# Antibody recognition of a bacterial cell division inhibitor

A helical glutamate stood out in the binding site on this bacterial cell division inhibitor, placing a negative charge beside a proline and a cluster of hydrophobic side chains. The binder was an antibody Fv, numbered here sequentially along each chain. All structures and outcomes described were computed, and none was measured in an assay.

Target: MDSKLVFIYDGECPFCKHFAELLELKSGLPDISILNARENLPEITSLLNRGYDIDNGAILLKDEEVLHGANAINWICSRIDKPSDSLLKILSIVFFSKKRTNFIFPLLIIARRFALLLKGVSRKLIC

Starting Fv: VH: QVQLQESGPGLVKPSETLSLTCTVSGFSDSGYVYHWVRQAPGKGLEWLGVIYHGGDPHYNTPFTSRLTISVDTSKNQFSLKLSSVTAADTAVYYCARYGFYQEIHWGQGTLVTVSS VL: EIVLTQSPDFQSVTPKEKVTITCRASQSVGKGIHWYQQKPDQSPKLLIKHASTLMSGIPSRFSGSGSGTDFTLTINSLEAEDAATYYCQQRYSENATFGQGTKLEIK

The two are predicted to dock like this:
Amino acid sequence: MDSKLVFIYDGECPFCKHFAELLELKSGLPDISILNARENLPEITSLLNRGYDIDNGAILLKDEEVLHGANAINWICSRIDKPSDSLLKILSIVFFSKKRTNFIFPLLIIARRFALLLKGVSRKLIC
Amino acid sequence: QVQLQESGPGLVKPSETLSLTCTVSGFSDSGYVYHWVRQAPGKGLEWLGVIYHGGDPHYNTPFTSRLTISVDTSKNQFSLKLSSVTAADTAVYYCARYGFYQEIHWGQGTLVTVSS
Amino acid sequence: EIVLTQSPDFQSVTPKEKVTITCRASQSVGKGIHWYQQKPDQSPKLLIKHASTLMSGIPSRFSGSGSGTDFTLTINSLEAEDAATYYCQQRYSENATFGQGTKLEIK
């Protein structure tokens, strides 16, 4: 049976939100769900207690496995099947390489934090 | 086939401690969070608290001084203790399992009556 | 603390009619509202997650809508088996709080 996939993102980050929506609608991944972390705080608090902080990157739940940050992005972008969106196609190529993803990922974190700063929204979901 | 079952005394005297146990078939903290909810007769649902990964609890504010939630992973159980009970604590108590896979599992509920 | 206020508290409804139940949050919760049905002496049952997503096995006559502070549960053609109490719940905060409930009865 195919693995259940849940991509957990910060809904206040417009980049993260747009990417998550593209994954759900246009990635060709048949069993992917997306989940806005800001709307599911008890569950997010439990992940934080396990060492997975959404402020340090998106989270992908794959059956029993938790992928976080660059690993989550690389894994999902390397498995995108026939995306119907040109931006998603480009992202799948860029983030296909684990090495390249690890190099770029700090910039993605900075971009998120800057976007939240401009919106006046706290980057931390839990105090 | 996840199942939750609440157990404990159905009658508790005022000023004593209410103690309940939720037994879970296949206890797991992978992607799931466990809650306690109660419902006084004829009233609505009232959230009491949650237990996170690692056994850390979080309590609804009015209950922080009286409520203890804990877990025993060796027995697939988590527990609720509510101290200094009054008649206002008479309710059906539920345990519930919430998860990112959008599954919610409720116990059957157990009525606890606080009476002399 | 996020308070959820449902309306109405009680409604008596003729079968086959459309029923609308509202839930208003004291602050924005995005789409983080979930709707439950509870029949007497039963545990609550999840109908709709994240404001509008119908759970598997729930009849299509149930629907949900809303975002921010104002949310609606709609039953398009009421069946006798829909007589129950309905609750909204938010998980936007660490407290998974509930609305006070709406009891539906069949005329």
């Amino acid at each position: 049976m195919d693995s259940k996939l849940v991509f957990i993102y910060d809904g206040e980050c417009p980049f993260c939100k747009h990417f998550a929506e593209l994954l759900e609608l246009k990635s060709g991944l048949p069993d992917i769900s997306i989940l806005n972390a800001r709307e599911n705080l008890p569950e997010i608090t439990s992940l934080l207690n396990r060492g997975y902080d959404i402020d340090n990157g998106a989270i992908l739940l794959k059956d029993e496995e938790v992928l976080h940050g660059a690993n989550a992005i690389n894994w999902i972008c390397s498995r995108i099947d026939k995306p119907s969106d040109s931006l998603l196609k480009i992202l799948s190529i860029v983030f296909f390489s684990k090495k390249r993803t690890n190099f770029i990922f700090p910039l993605l974190i900075i971009a998120r934090r800057f976007a939240l700063l401009l919106k006046g929204v706290s980057r931390k979901l839990i105090c | 086939q996840v199942q939750l079952q609440e157990s404990g005394p159905g009658l508790v005297k005022p000023s004593e401690t209410l103690s309940l146990t939720c037994t879970v078939s296949g206890f797991s903290d992978s992607g799931y969070v466990y809650h306690w909810v109660r419902q006084a007769p004829g009233k609505g649902l009232e959230w009491l608290g949650v237990i996170y990964h690692g056994g850390d609890p979080h309590y609804n504010t009015p209950f922080t001084s009286r409520l203890t939630i804990s877990v025993d992973t060796s027995k697939n159980q988590f527990s609720l203790k509510l101290s200094s009970v009054t008649a206002a604590d008479t309710a059906v108590y539920y345990c519930a399992r919430y998860g990112f896979y959008q599954e919610i599992h409720w116990g059957q509920g157990t009525l606890v009556t606080v009476s002399s | 603390e996020i308070v959820l206020t449902q309306s109405p508290d009680f409604q008596s409804v003729t079968p086959k009619e459309k029923v609308t139940i509202t839930c208003r949050a004291s602050q924005s919760v995005g789409k983080g509202i979930h709707w439950y049905q509870q029949k007497p002496d039963q545990s609550p049952k999840l109908l709709i997650k994240h404001a509008s997503t119908l759970m598997s096995g729930i009849p299509s006559r149930f629907s949900g809508s809303g975002s921010g502070t104002d949310f609606t549960l709609t039953i398009n053609s009421l069946e006798a088996e829909d007589a129950a109490t309905y609750y909204c719940q938010q998980r936007y905060s660490e407290n998974a709080t509930f609305g006070q409930g709406t009891k539906l009865e069949i005329k």

In the starting model, that glutamate, Glu43, formed a salt bridge with light-chain Arg91. Heavy-chain Phe100 lay against it and the target's Ile8, Leu35, Ile44, Leu47 and Leu61. Each round applied mutations to the working design, meaning the best design up to that point.

## Round 1: heavy-chain G54N and light-chain G30R

Heavy-chain G54N with light-chain G30R scored below the starting design and was dropped. The CDR-H2 glycine had made no steady contact, and the CDR-L1 glycine had only grazed target Glu39. The mutant's pose was too uncertain to explain the loss.

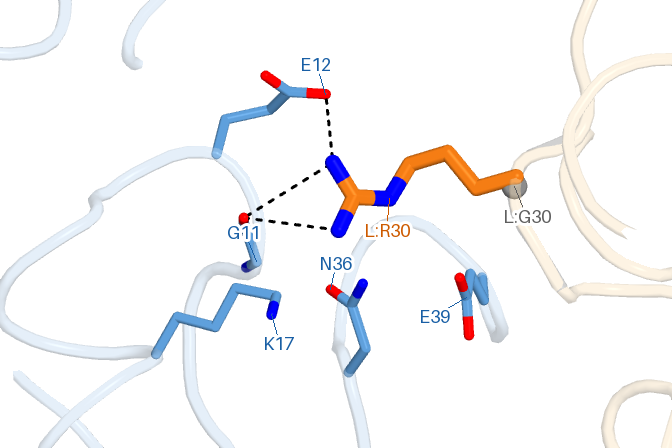
Light-chain G30R near target Glu12 and Glu39, with the old residue gray, the new one orange and the target's residues blue. These views use one predicted model apiece and draw its polar contacts as dashes; some don't hold up in repeat predictions, and the text doesn't count them.

## Round 2: heavy-chain G31L

Heavy-chain G31L made the modelled interaction much stronger and entered the working design. In CDR-H1, glycine had brushed target Arg50, whereas leucine packed against Glu64. Light-chain Arg91 also gained contact with target Pro42. The leucine probably filled unused space, since even a charged glutamate offers methylene groups for nonpolar packing.

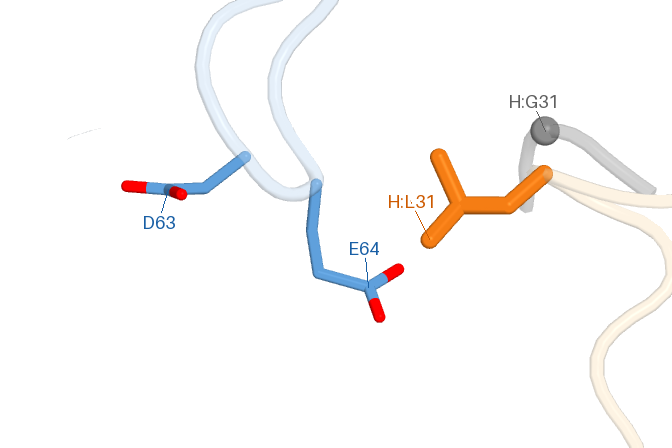
Heavy-chain G31L beside target Asp63 and Glu64.

## Round 3: heavy-chain V33L and light-chain K31R

Heavy-chain V33L and light-chain K31R together came out ahead in the prediction, and both were carried forward. The CDR-H1 valine had rested on target Glu43, while the longer leucine also reached Pro42 and Ser46. In CDR-L1, arginine kept lysine's backbone hydrogen bond to target Glu39. Broader coverage of the helix was a plausible benefit, but neither mutation was tested alone.

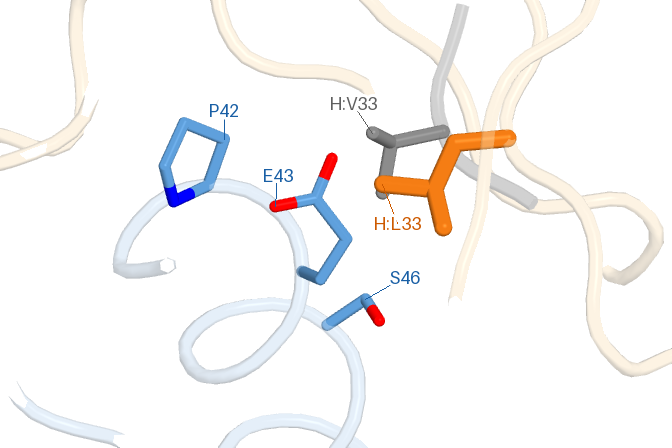
Heavy-chain V33L with target Pro42, Glu43 and Ser46.

## Round 4: light-chain R91G

With light-chain R91G, the modelled interaction became much weaker, so arginine stayed. Glycine at this CDR-L3 position kept the backbone hydrogen bond to target Leu41 and added one to Asn40, but the salt bridge to Glu43 disappeared. Heavy-chain Leu31 and light-chain Tyr92 also lost their packing. New contacts elsewhere apparently could not make up for the charge pair and these accompanying losses.

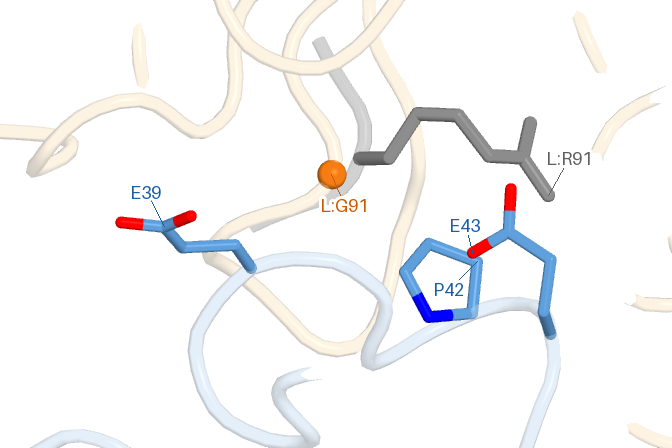
Light-chain R91G near target Glu39, Pro42 and Glu43.

## Round 5: light-chain G30R and Y92L

The light-chain pair G30R and Y92L scored far below the working design and was discarded. The new arginine formed a salt bridge with target Glu12 but also pressed against the positively charged Arg38. In CDR-L3, tyrosine had covered target Arg38 and Glu39, and leucine retained only Glu39. Charge repulsion and reduced packing may both have contributed.

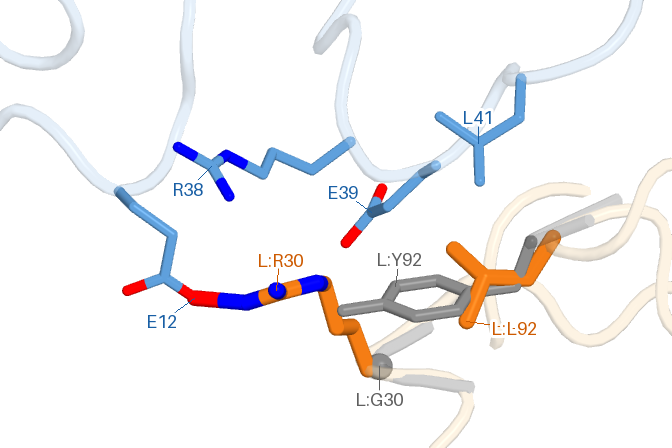
Light-chain Y92L and G30R with target Glu12, Arg38 and Glu39.

## Round 6: heavy-chain L31Y and light-chain S93Y

Combining heavy-chain L31Y with light-chain S93Y left the Fv far behind in the prediction, and neither was kept. The leucine had lain against target Glu64, and the CDR-L3 serine had skimmed Leu41 and Pro42. The bulky rings may have fitted poorly, but no reliable pose showed what either did.

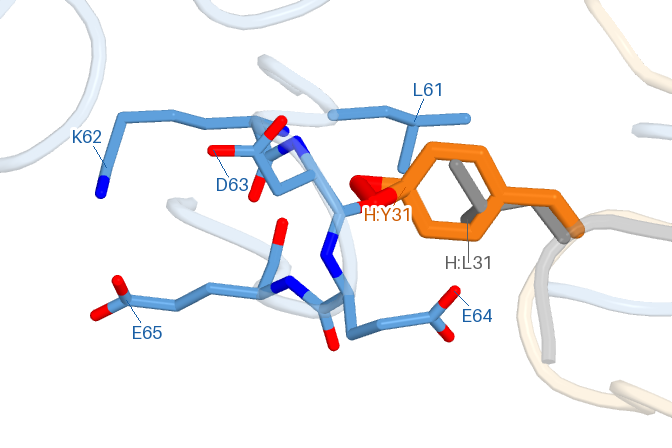
Heavy-chain L31Y beside the target segment from Leu61 to Glu65.

## Round 7: heavy-chain Y101I

Heavy-chain Y101I greatly weakened the modelled interaction and was rejected. The CDR-H3 tyrosine had packed against target Lys4 and Val6 and hydrogen-bonded to the Asp63 backbone. Isoleucine, shorter and without a hydroxyl, held no steady contact. The pose shifted, and light-chain His50 lost its hydrogen bond to target Asn40, suggesting that the tyrosine helped orient the whole Fv.

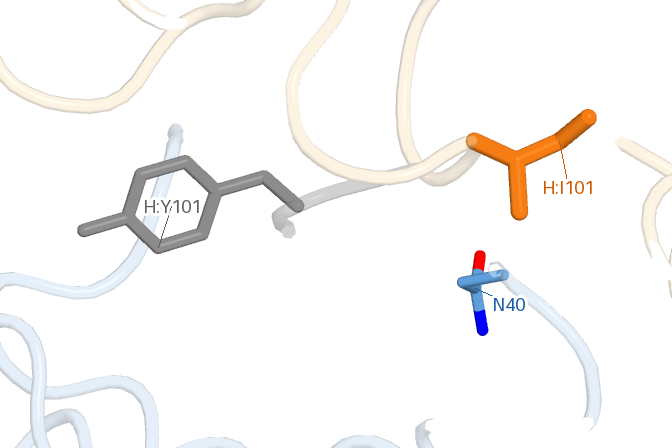
Heavy-chain Y101I near target Asn40, with the old binder laid onto the new pose.

## Round 8: light-chain G32A and Y92L

Light-chain G32A with Y92L scored below the working design, which stayed as it was. In CDR-L1, alanine turned a glancing contact with target Glu39 into packing. Leucine, however, only brushed Arg38 and Glu39, where tyrosine had rested. Loss of the broad ring was a likely cause, although Y92L was never isolated.

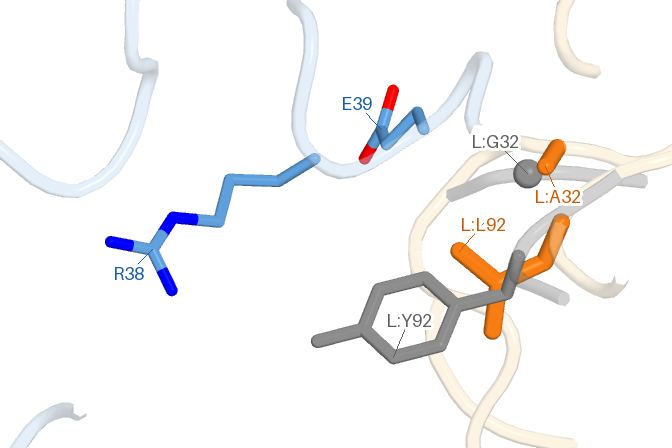
Light-chain Y92L and G32A beside target Arg38 and Glu39.

## Round 9: heavy-chain Y52Q

Heavy-chain Y52Q came out behind in the prediction and was set aside. Glutamine preserved the CDR-H2 tyrosine's packing against target Ser46 and added a hydrogen bond to it. Such a bond must compete with water, and it may have been worth less than a rigid aromatic face against the helix.

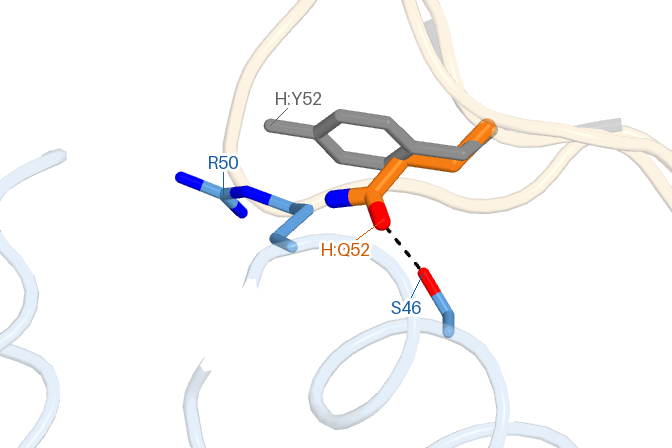
Heavy-chain Y52Q with target Ser46 and Arg50.

## Round 10: heavy-chain Y52F

Heavy-chain Y52F scored about level with the working design, and tyrosine remained. Phenylalanine contacted target Pro42 and Thr45 as well as Ser46, with no clear benefit. Taken with the glutamine result, this suggested that the ring mattered more than its hydroxyl.

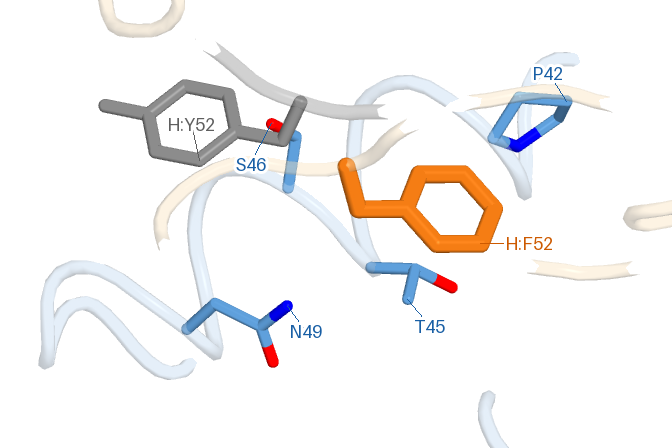
Heavy-chain Y52F near target Pro42, Thr45 and Ser46, with the old binder superimposed on the new pose.

## Round 11: heavy-chain L31F and Y101I

The modelled interaction grew much weaker with heavy-chain L31F and Y101I, and the pair was dropped. Phenylalanine traded leucine's contact with target Glu64 for Leu47, Leu61, Val66 and a backbone hydrogen bond to Asp63. Isoleucine again lost the tyrosine's contacts, and the pose shifted. Since Y101I alone had caused a large decline, it could have accounted for this one.

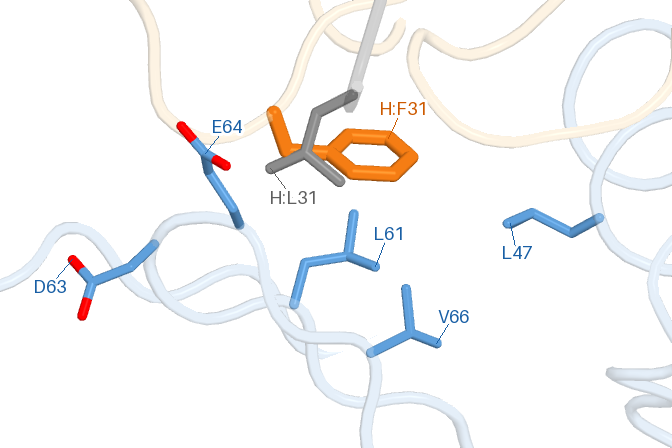
Heavy-chain L31F among target Leu47, Leu61, Asp63, Glu64 and Val66.

## Round 12: heavy-chain L31F and Y52F

Heavy-chain L31F paired with Y52F fell behind in the prediction and was not retained. Heavy-chain Phe31 spread beyond target Glu64 to Leu61, Asp63 and Val66, while heavy-chain Phe52 scarcely reached target Ser46. Because Y52F alone had been neutral, the loss pointed to L31F or to the combination. The larger CDR-H1 residue may have eased CDR-H2 away from the helix.

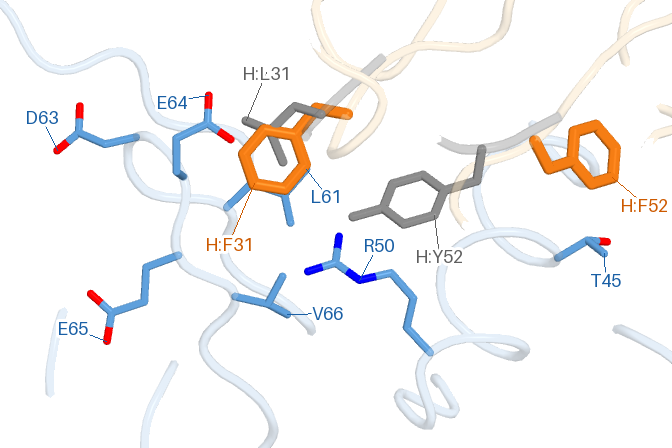
Heavy-chain L31F and Y52F with target Thr45, Leu61, Glu64 and Val66.

## Round 13: heavy-chain D56T and light-chain S93G

Heavy-chain D56T with light-chain S93G weakened the modelled interaction, so both were discarded. Before and after, the heavy-chain position only grazed target Asn49, and the light-chain position Leu41 and Pro42. However, light-chain Arg91 lost its salt bridge to target Glu43. Glycine might have loosened CDR-L3, though the mutations' effects could not be separated.

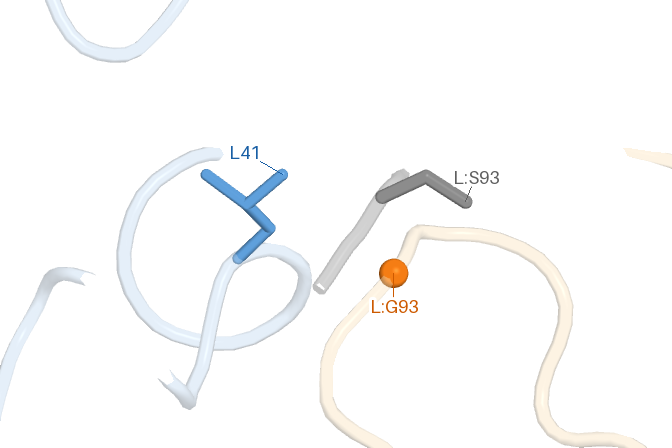
Light-chain S93G beside target Leu41.

## Round 14: heavy-chain S28I

Heavy-chain S28I scored below the working design and was left out. Neither residue at this CDR-H1 position contacted the target steadily, so the effect was presumably indirect. Heavy-chain Ser30 gained hydrogen bonds to target Arg50 and Glu64, but heavy-chain Tyr101 lost its bond to target Asp63, and the salt bridge to target Glu43 broke again.

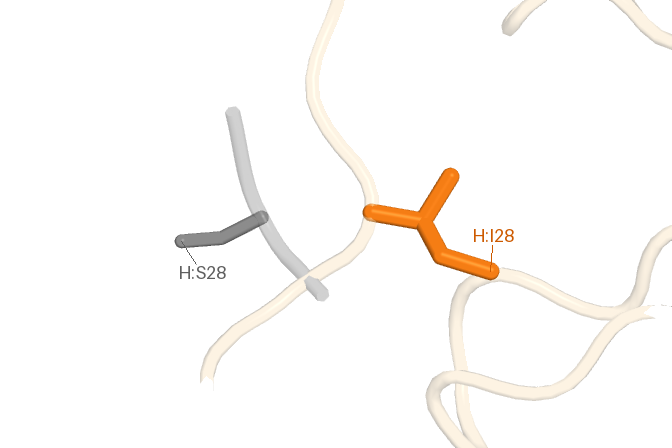
Heavy-chain S28I, with the old binder laid onto the new pose and no target residue close enough to draw.

## Round 15: light-chain Y92R

Light-chain Y92R left the modelled interaction essentially unchanged and was not adopted. A hydrogen bond to the target's Arg38 backbone replaced tyrosine's packing against Arg38 and Glu39. Heavy-chain Gln102 gained a hydrogen bond to target Glu43, while heavy-chain Tyr101 lost its own to target Asp63. Gains and losses appeared to balance.

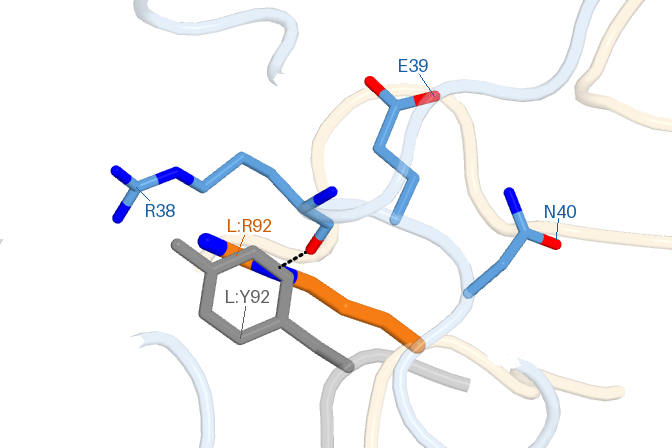
Light-chain Y92R with target Arg38, Glu39 and Asn40.

## Round 16: light-chain E94L

Light-chain E94L came out behind in the prediction, and glutamate stayed. Leucine settled against target Leu41 and Pro42, which the CDR-L3 glutamate had met only lightly. The added nonpolar contact did not explain the decline.

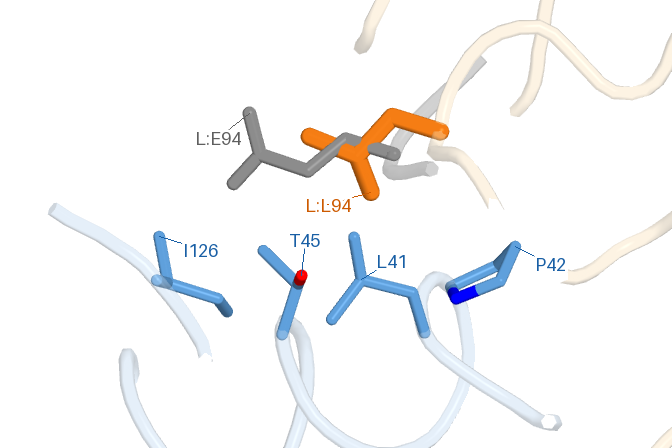
Light-chain E94L near target Leu41, Pro42, Thr45 and Ile126.

## Round 17: heavy-chain D56I

Heavy-chain D56I scored on a par with the working design and was not carried forward. Isoleucine packed against target Asn49, which the CDR-H2 aspartate had merely skimmed. Covering this polar residue apparently offered little.

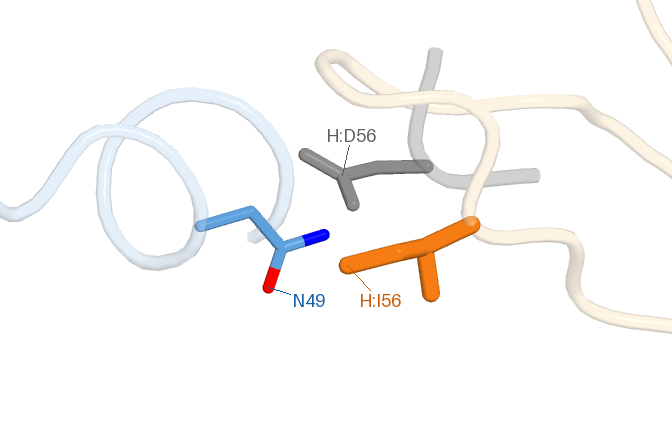
Heavy-chain D56I beside target Asn49.

## The final design: heavy-chain G31L and V33L, light-chain K31R

The best design overall was the one reached in round 3. It scored far above the starting Fv, and its interface was predicted with moderate confidence.

Final Fv: VH: QVQLQESGPGLVKPSETLSLTCTVSGFSDSLYLYHWVRQAPGKGLEWLGVIYHGGDPHYNTPFTSRLTISVDTSKNQFSLKLSSVTAADTAVYYCARYGFYQEIHWGQGTLVTVSS VL: EIVLTQSPDFQSVTPKEKVTITCRASQSVGRGIHWYQQKPDQSPKLLIKHASTLMSGIPSRFSGSGSGTDFTLTINSLEAEDAATYYCQQRYSENATFGQGTKLEIK

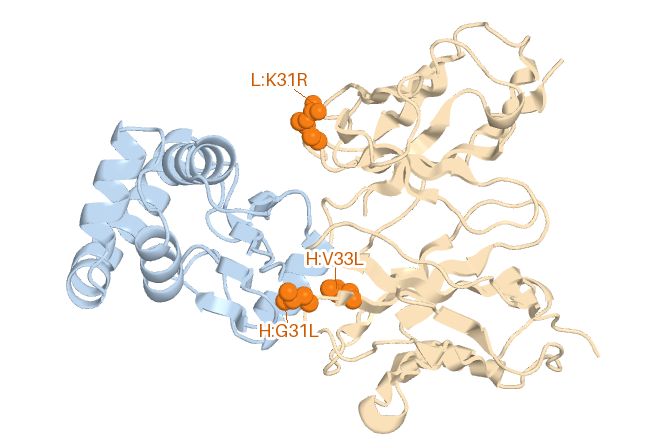
The whole final complex, with the target pale blue, the binder pale orange and the side chains that differ from the start as orange spheres.

The predictions favored a binder that met target Glu43 with the positive charge of light-chain Arg91 and packed closely around it. In the heavy chain, they favored leucine at 31 against target Glu64, an aromatic ring at 52 against target Ser46, and tyrosine at 101 across target Lys4 and Val6. Heavy-chain Leu33 and light-chain Arg31 were favored as a pair, and light-chain position 92 accepted tyrosine or arginine. Heavy-chain Phe100 covered the hydrophobic cluster and light-chain His50 hydrogen-bonded to target Asn40, though neither was varied.

The predictions disfavored losing the salt bridge to target Glu43 or the rings at heavy-chain positions 52 and 101. Aromatics at heavy-chain 31, arginine at light-chain 30 and leucine at light-chain 92 also fared poorly, although each was tried only in pairs. Extra contact alone was an unreliable guide to predicted binding strength.